Biochemist: The target is the ribosomal silencing factor RsfS from a Deltaproteobacteria bacterium.

Target sequence: MGRVQPVDGSAGKSSATEPDAKKRRQTADSLAAAKAAIDAALDKKALLPVLIDVSSLASYTDFIAIVSGRSDRQVDAIADGILGAMKARGRSLLGQEGSGSGRWTLLDFGDVVIHVFYHPVREFYDLESLWVDAPRIQLRIPPEAVMAQPDALYGNL

Starting minibinder: MTKEEFLKDLKVIFRHFARRAKEVKKEEEKSEGKEKEELKKEREELLDIGKRLMFEFAKRQPDVTEEDLKEIVEEILSQ

In silico complex, binder last:
């Protein structure tokens, strides 16, 4: 869905003065980078991607992406895929936490923060519920990335 | 999930905000006047957000105490 692209240019003028801690926030480029990170995660077979526009609600980032892996090794593989894709786009990694744990890896690119969870850990913390008021960016999600029922999920759905 | 695994998970989120706050502190130290005060406020806000998120997540695990959370904060900020 390209629905969010039409607003990218208008948000870029939000500040002749930078809003404090937003790190010289960029609009259209930030959204494109977040989508590229999600595409890289999906290439590594991530599940249930969500992209949340927090730019009007949070002071520390503009977009939060959340994806799941089915196993500890998949969490690491997804995180590595995202790192590679963002590096290829010239995006600097400001920090990462939890790498190698296989439970929860946080990748901080500044204007985009990405959470890669082992899926049961994601369900336990329910990070998304902290952002119920933030718009979700509509994503094209392949059927294999949908997890309708744990044991009923088929790769061709 | 063990208490130890849960505390490690809480460190993921708090370290993220602490790292951001440390970067803001570097800019704060190079700044003066109004800009310095704005950066100080930003740094304090980042730490406050991290603590609040830890507290919110801690509600999901009744074995975790306020002292456990305080220890995480002290450990990470002492680094």

Structural biologist: All the structures and binding outcomes here are computed, not measured.

Biochemist: Does the binder mutant with R15H and F17W retain, exceed or fall short of the starting design's predicted binding?

Structural biologist: It falls far short. In the starting design, helix 1 lays Arg15 against the target's Glu97 and Phe17 against its Tyr60. The mutant has no reliable predicted pose, so contacts can't tell us which replacement is responsible.

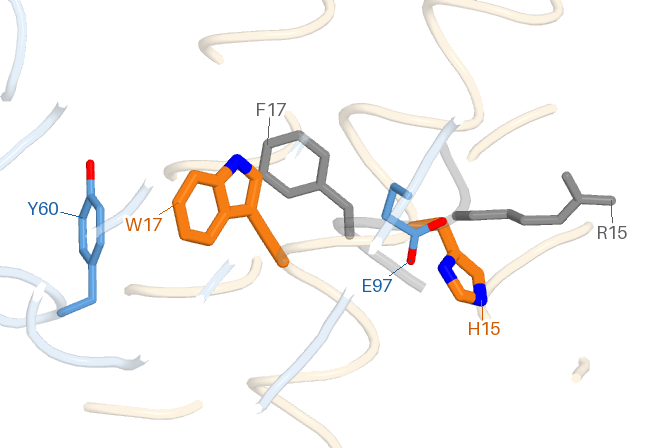
R15H and F17W near target Tyr60 and Glu97, with old side chains gray, new ones orange and target residues blue. Dashes in these pictures mark polar contacts in a single prediction; the discussion ignores those that don't recur across predictions.

Biochemist: Suppose I claim that M1Y with E42R improves predicted binding. Do you agree?

Structural biologist: No, it's predicted to bind worse, and in a different pose. Met1, in the binder's opening loop, touches target Phe124, whereas Tyr1 ends up at Ser59. On helix 2, Glu42 only grazes the target, but Arg42 meets its Phe124 and sits near Arg103, where like charges may repel.

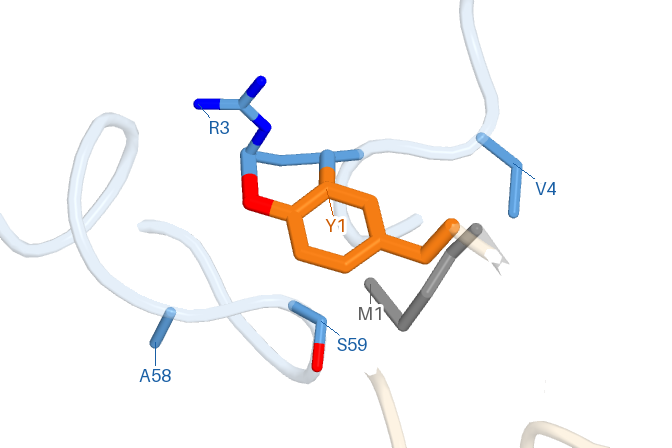
M1Y beside target Ala58 and Ser59, with the old binder laid onto the new pose.

Biochemist: Tighter or looser after R20N and E38Y?

Structural biologist: Much looser, by prediction. Arg20, on helix 1, forms a salt bridge with target Asp108 and hydrogen bonds to the backbone at Tyr60 and Gly110. Asparagine, shorter and neutral, keeps none of these, which plausibly explains the loss. Tyr38 on helix 2 finds no steady partner.

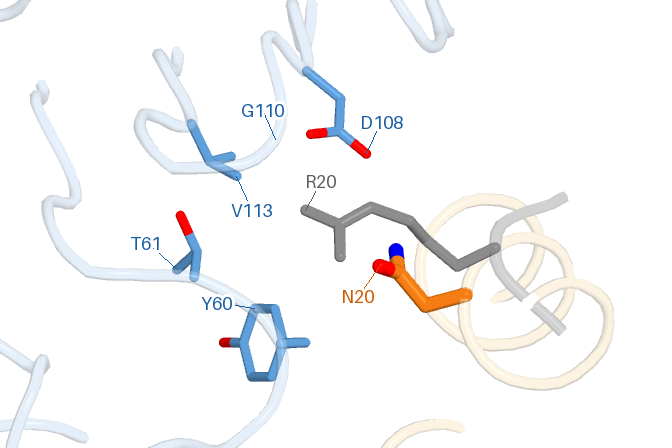
R20N among target Tyr60, Asp108 and Gly110.

Biochemist: With E5A and R20M, is binding retained, exceeded or reduced?

Structural biologist: Reduced, in the model. Methionine leans on target Tyr60 but can't reproduce Arg20's salt bridge or backbone hydrogen bonds. Ala5 also gives up the contact that Glu5, on helix 1, makes with target Arg103, so both replacements may contribute.

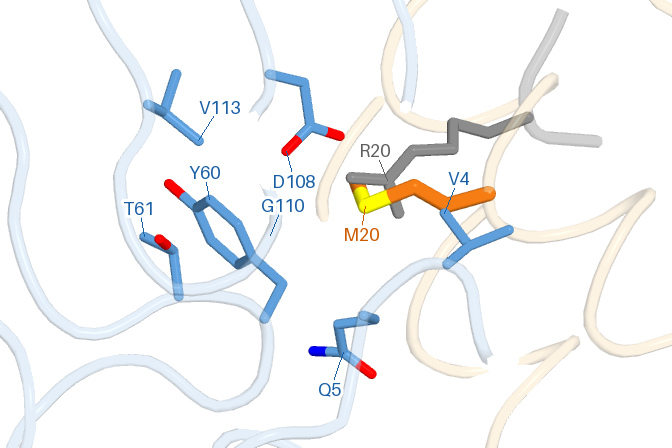
R20M with target Tyr60, Asp108 and Gly110.

Biochemist: E42Y with E45Q makes a better binder. Agree or disagree?

Structural biologist: Disagree; predicted binding is about equal. On helix 2, Gln45 loses Glu45's hydrogen bond to target Ser59, while Tyr42 gains one to that serine's backbone. The changes may offset each other. The starting design is still our working design.

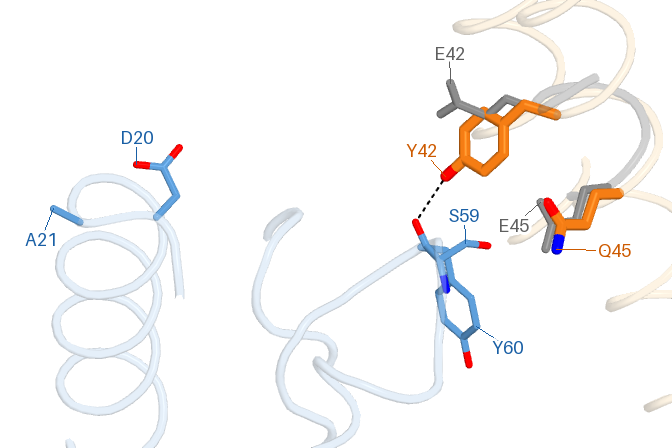
E42Y and E45Q near target Ser59 and Tyr60.

Biochemist: Do E5Q and R60K tighten or loosen binding?

Structural biologist: They're predicted to tighten it, and this becomes the working design. Gln5 still touches target Arg103. Lys60, on helix 2, stays against target Phe124 and Tyr125, though without arginine's backbone hydrogen bond. Binder Met1 gains contact with Tyr125, but the contacts don't clearly explain the improvement.

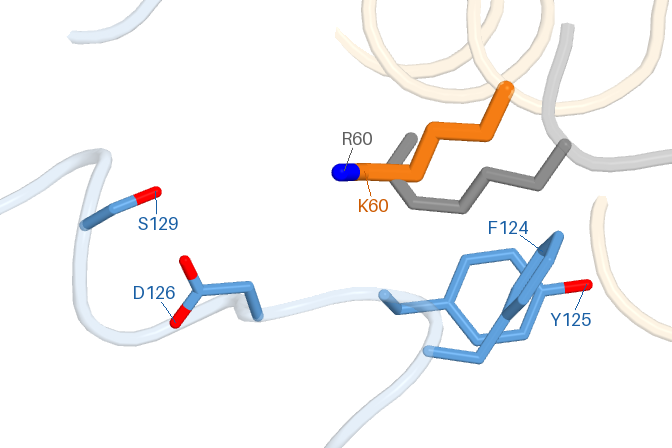
R60K beside target Phe124 and Tyr125.

Biochemist: How do F17M and E45F compare with that working design?

Structural biologist: They fall short of its predicted binding. Met17 still reaches target Tyr60, though a flexible chain may suit that ring less well than phenylalanine does. Phe45 can't supply the hydrogen bond to target Ser59. Elsewhere, binder Met1 loses Tyr125 and Val12 loses Glu97.

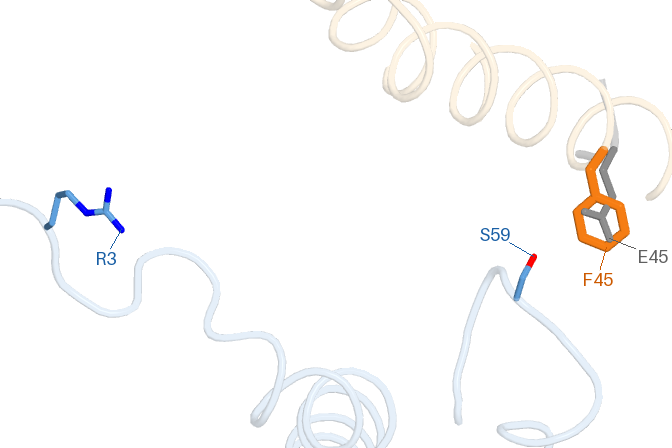
E45F near target Arg3 and Ser59.

Biochemist: My next claim is that I13E with R20L binds better.

Structural biologist: I disagree; it's expected to bind worse. Ile13, on helix 1, rests against target Trp104, whereas glutamate hardly reaches it, and a charge probably suits that nonpolar surface poorly. Leu20 touches target Tyr60 but lacks the arginine's salt bridge and hydrogen bonds.

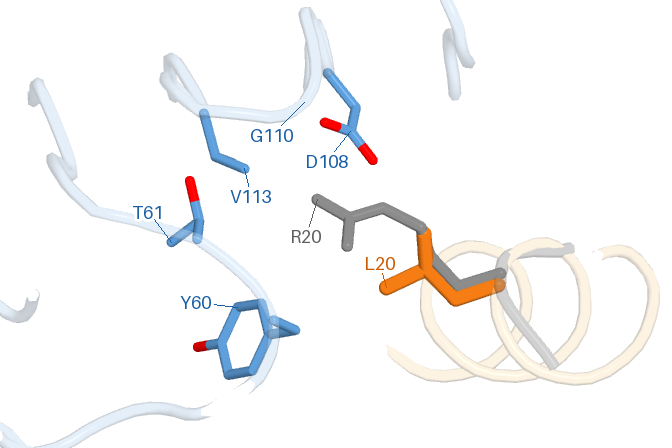
R20L facing target Tyr60, Asp108 and Gly110.

Biochemist: Tighter or looser with V12F and K60H?

Structural biologist: Far looser in the prediction, and the pose shifts. Val12, on helix 1, fits against target Glu97, Trp104 and Leu106, while Phe12 lands at Leu130. His60 leaves target Phe124 and Tyr125 to hydrogen bond with Asp108 and the Tyr60 backbone. Phenylalanine may be too bulky for valine's place, though neither replacement is isolated.

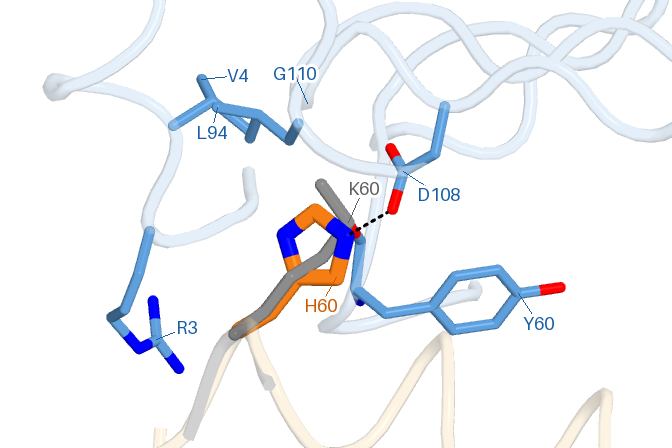
K60H near target Tyr60, Asp108 and Gly110, with the old binder laid onto the new pose.

Biochemist: Does the R15S and H16F mutant match, exceed or fall below the working design?

Structural biologist: It exceeds it in predicted binding, so both replacements carry forward. Ser15 keeps contact with target Glu97. Phe16 retains histidine's contacts with target Leu106 and Asp108 and adds Tyr60 and Val113, suggesting that a nonpolar ring fills this patch better. Binder Arg19 also gains a salt bridge to Asp108, although Val12 loses Leu106.

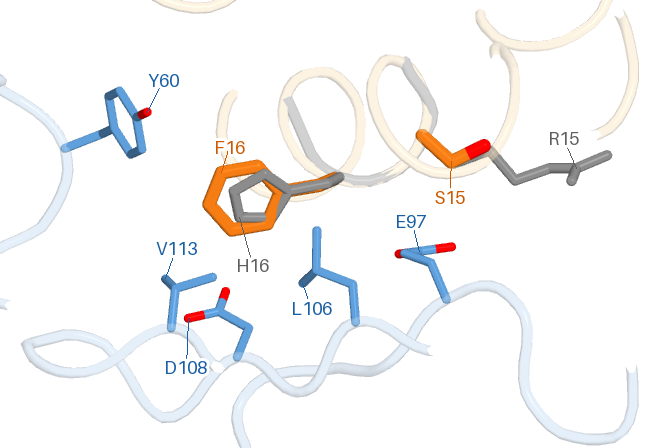
H16F and R15S with target Tyr60, Glu97, Leu106, Asp108 and Val113.

Biochemist: Would you agree that R19H with R20F is an improvement?

Structural biologist: No, predicted binding is far worse, and the model can't place the binder confidently. In the working design, Arg19 on helix 1 bridges to target Glu97 and Asp108 and hydrogen bonds to the Leu94 backbone, while Arg20 also pairs with Asp108. Removing both arginines probably leaves that acidic patch without suitable partners.

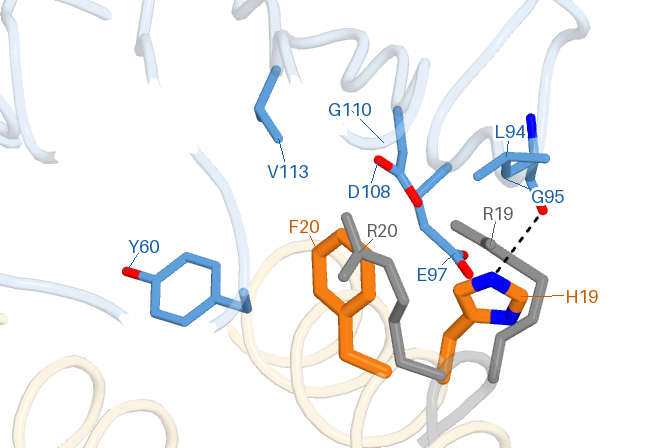
R19H and R20F near target Leu94, Glu97 and Asp108.

Biochemist: Is binding tighter or looser after F6V and F57L?

Structural biologist: Tighter, by prediction, making this the working design. Val6, on helix 1, keeps target Phe124 but lets go of Tyr125. Leu57, on helix 2, keeps target Trp104 and Tyr125 and touches Leu127 instead of Leu130. Smaller hydrophobic side chains may settle more easily among those rings, but I can't credit either alone.

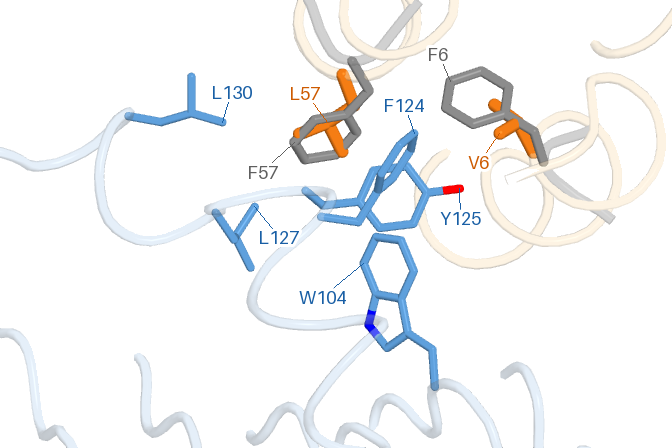
F57L and F6V against target Trp104, Phe124, Tyr125 and Leu127.

Biochemist: Where do R52L and L57V leave binding: level, higher or lower?

Structural biologist: Lower, in the model. Position 52, on helix 2, has no steady target contact with either side chain. Val57 keeps target Tyr125 but loses Trp104 and Leu127, so valine is probably too short to span this hydrophobic surface.

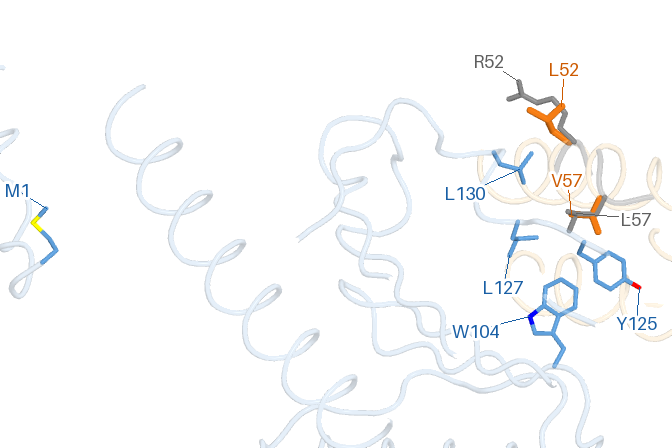
L57V and R52L, with target Trp104, Tyr125 and Leu127.

Biochemist: Claim: M1E with K60L beats the working design. Yes or no?

Structural biologist: No, they're predicted to be about equal, so nothing is adopted. Glu1 trades methionine's contacts with target Val121 and Tyr125 for a salt bridge to Arg103. Leu60 lies against target Phe124 and Tyr125 as lysine does, suggesting that this contact needs a hydrocarbon chain more than a charge.

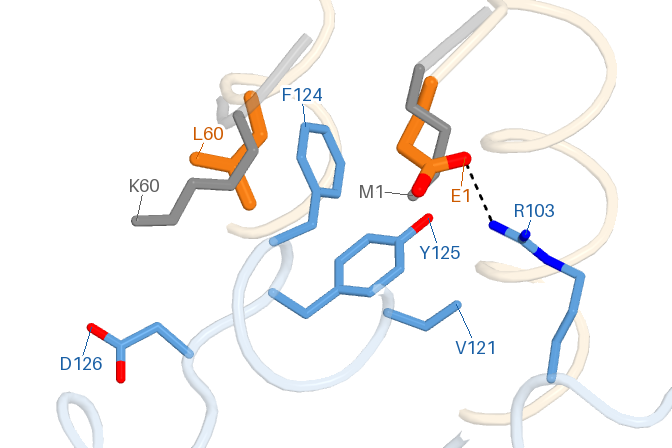
M1E and K60L near target Arg103, Phe124 and Tyr125.

Biochemist: Tighter or looser after F16Y and F17D?

Structural biologist: Much looser, the model says. Tyr16 touches the same target residues as Phe16, but Asp17 all but loses target Tyr60, and binder Glu45 loses its hydrogen bond to Ser59. Putting a short, charged group beside that aromatic ring is the likelier cause, although tyrosine's added hydroxyl could also matter.

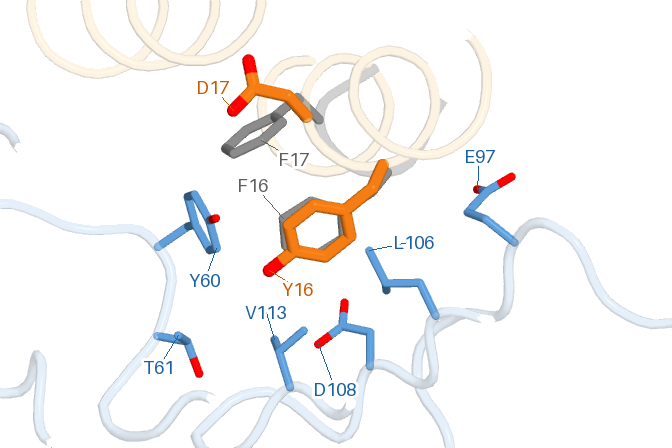
F16Y and F17D with target Tyr60, Leu106, Asp108 and Val113.

Biochemist: Do E45D and E56K retain the working design's binding, exceed it or fall short?

Structural biologist: They roughly retain it, by prediction, and the working design stands. The shorter Asp45 no longer reaches target Ser59, while Lys56 on helix 2 makes fuller contact with target Leu130. Either the Ser59 hydrogen bond matters little or the new contact compensates.

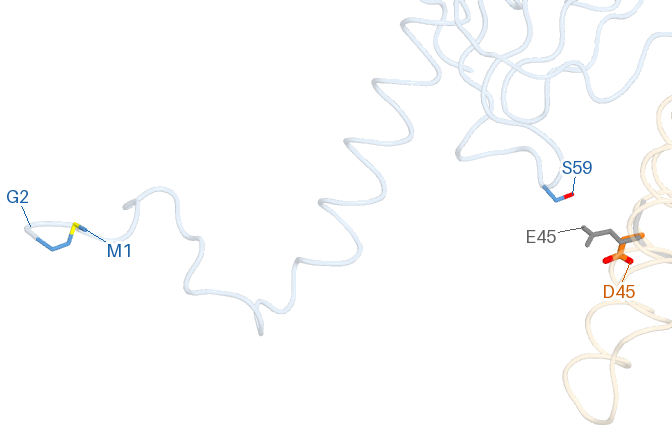
E45D near target Ser59.

Biochemist: Say D9N with R19L binds better. Agree or disagree?

Structural biologist: Disagree; it's predicted to bind far worse. Asp9, on helix 1, forms a salt bridge with target Arg103 and a hydrogen bond with Tyr125. Asn9 stays against Trp104 and Tyr125 but makes neither bond. Leu19 forfeits the salt bridges to target Glu97 and Asp108. Losing charge pairing at both sites probably accounts for the drop.

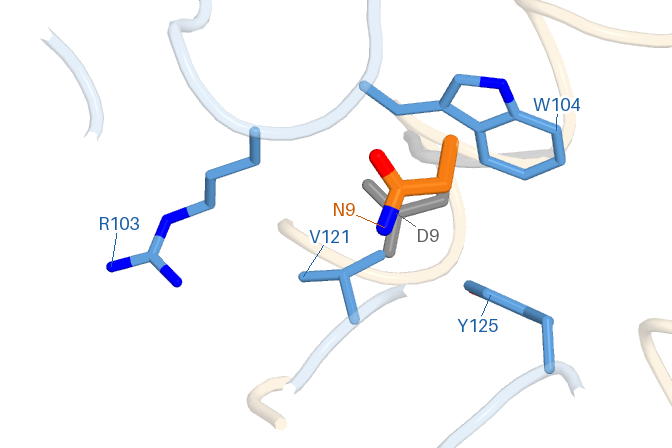
D9N among target Arg103, Trp104 and Tyr125.

Biochemist: F16H and L57F restore two starting residues. Tighter or looser?

Structural biologist: Looser, as modelled. His16 loses target Tyr60 and Val113, which supports the case for phenylalanine there. Phe57 keeps leucine's partners and adds target Leu130, so its contacts show no obvious defect, though its bulk could still play a part.

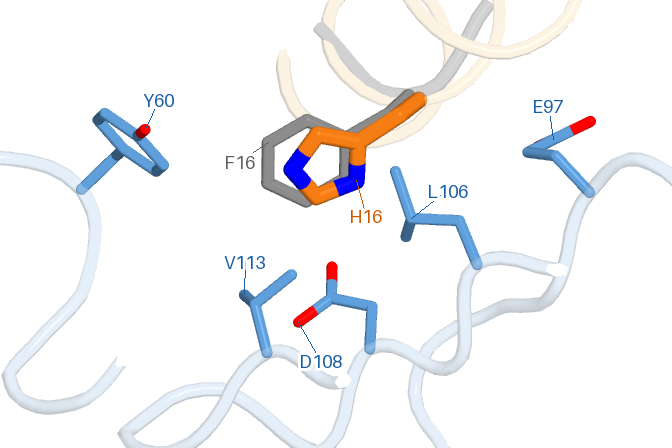
F16H beside target Tyr60, Leu106, Asp108 and Val113.

Biochemist: With Q5E and K60R, is binding retained, exceeded or reduced?

Structural biologist: About retained, in the prediction, so the working design stays. Glu5 forms a salt bridge with target Arg103. Arg60 adds one with target Asp126, along with backbone hydrogen bonds to Phe124 and Tyr125. These bring no clear gain, perhaps because water competes for such groups. The earlier benefit of the opposite replacements may depend on the surrounding sequence.

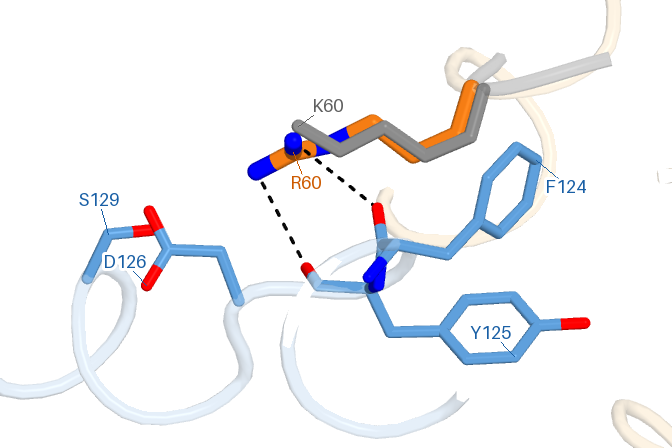
K60R with target Phe124, Tyr125 and Asp126.

Biochemist: Which design comes out best overall?

Structural biologist: The one carrying E5Q, F6V, R15S, H16F, F57L and R60K. It has a confidently modelled interface and is predicted to bind far better than the starting design.

Final sequence: MTKEQVLKDLKVIFSFFARRAKEVKKEEEKSEGKEKEELKKEREELLDIGKRLMFELAKKQPDVTEEDLKEIVEEILSQ

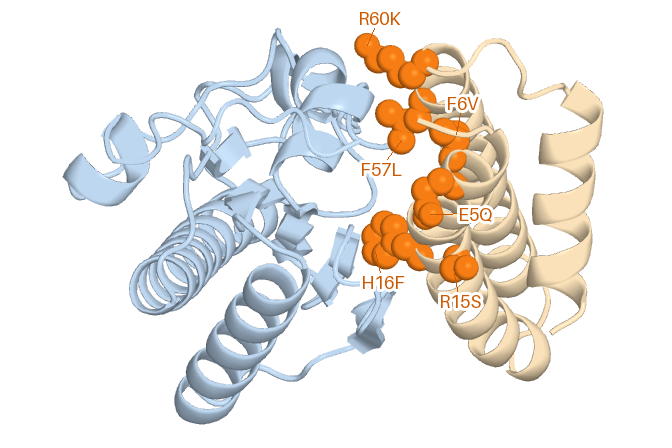
The final complex, with the target pale blue, the binder pale orange and side chains that differ from the start as orange spheres.

Biochemist: So what does this target want from a binder?

Structural biologist: The predictions favor hydrophobic contacts flanked by matched charges, though paired replacements leave each residue's share uncertain. On helix 1, they favor Asp9 for target Arg103 and Tyr125, and Arg19 and Arg20 for the acidic Glu97 and Asp108 patch and nearby backbone. Between them, Val12 and Ile13 cover target Trp104, Phe16 fills the patch around Leu106 and Val113, and Phe17 meets Tyr60.

By the target's Phe124, Tyr125 and Leu127, they favor moderately sized hydrophobic side chains, such as binder Val6 and Leu57. Binder position 60 accommodates lysine, arginine or leucine, and positions 5 and 45 allow some polar variation.

They argue against neutralizing binder positions 9, 19 and 20, putting acids at 13 or 17, adding bulk at 12, or shortening 57 to valine. Extra salt bridges at the edge of the interface don't by themselves promise tighter predicted binding.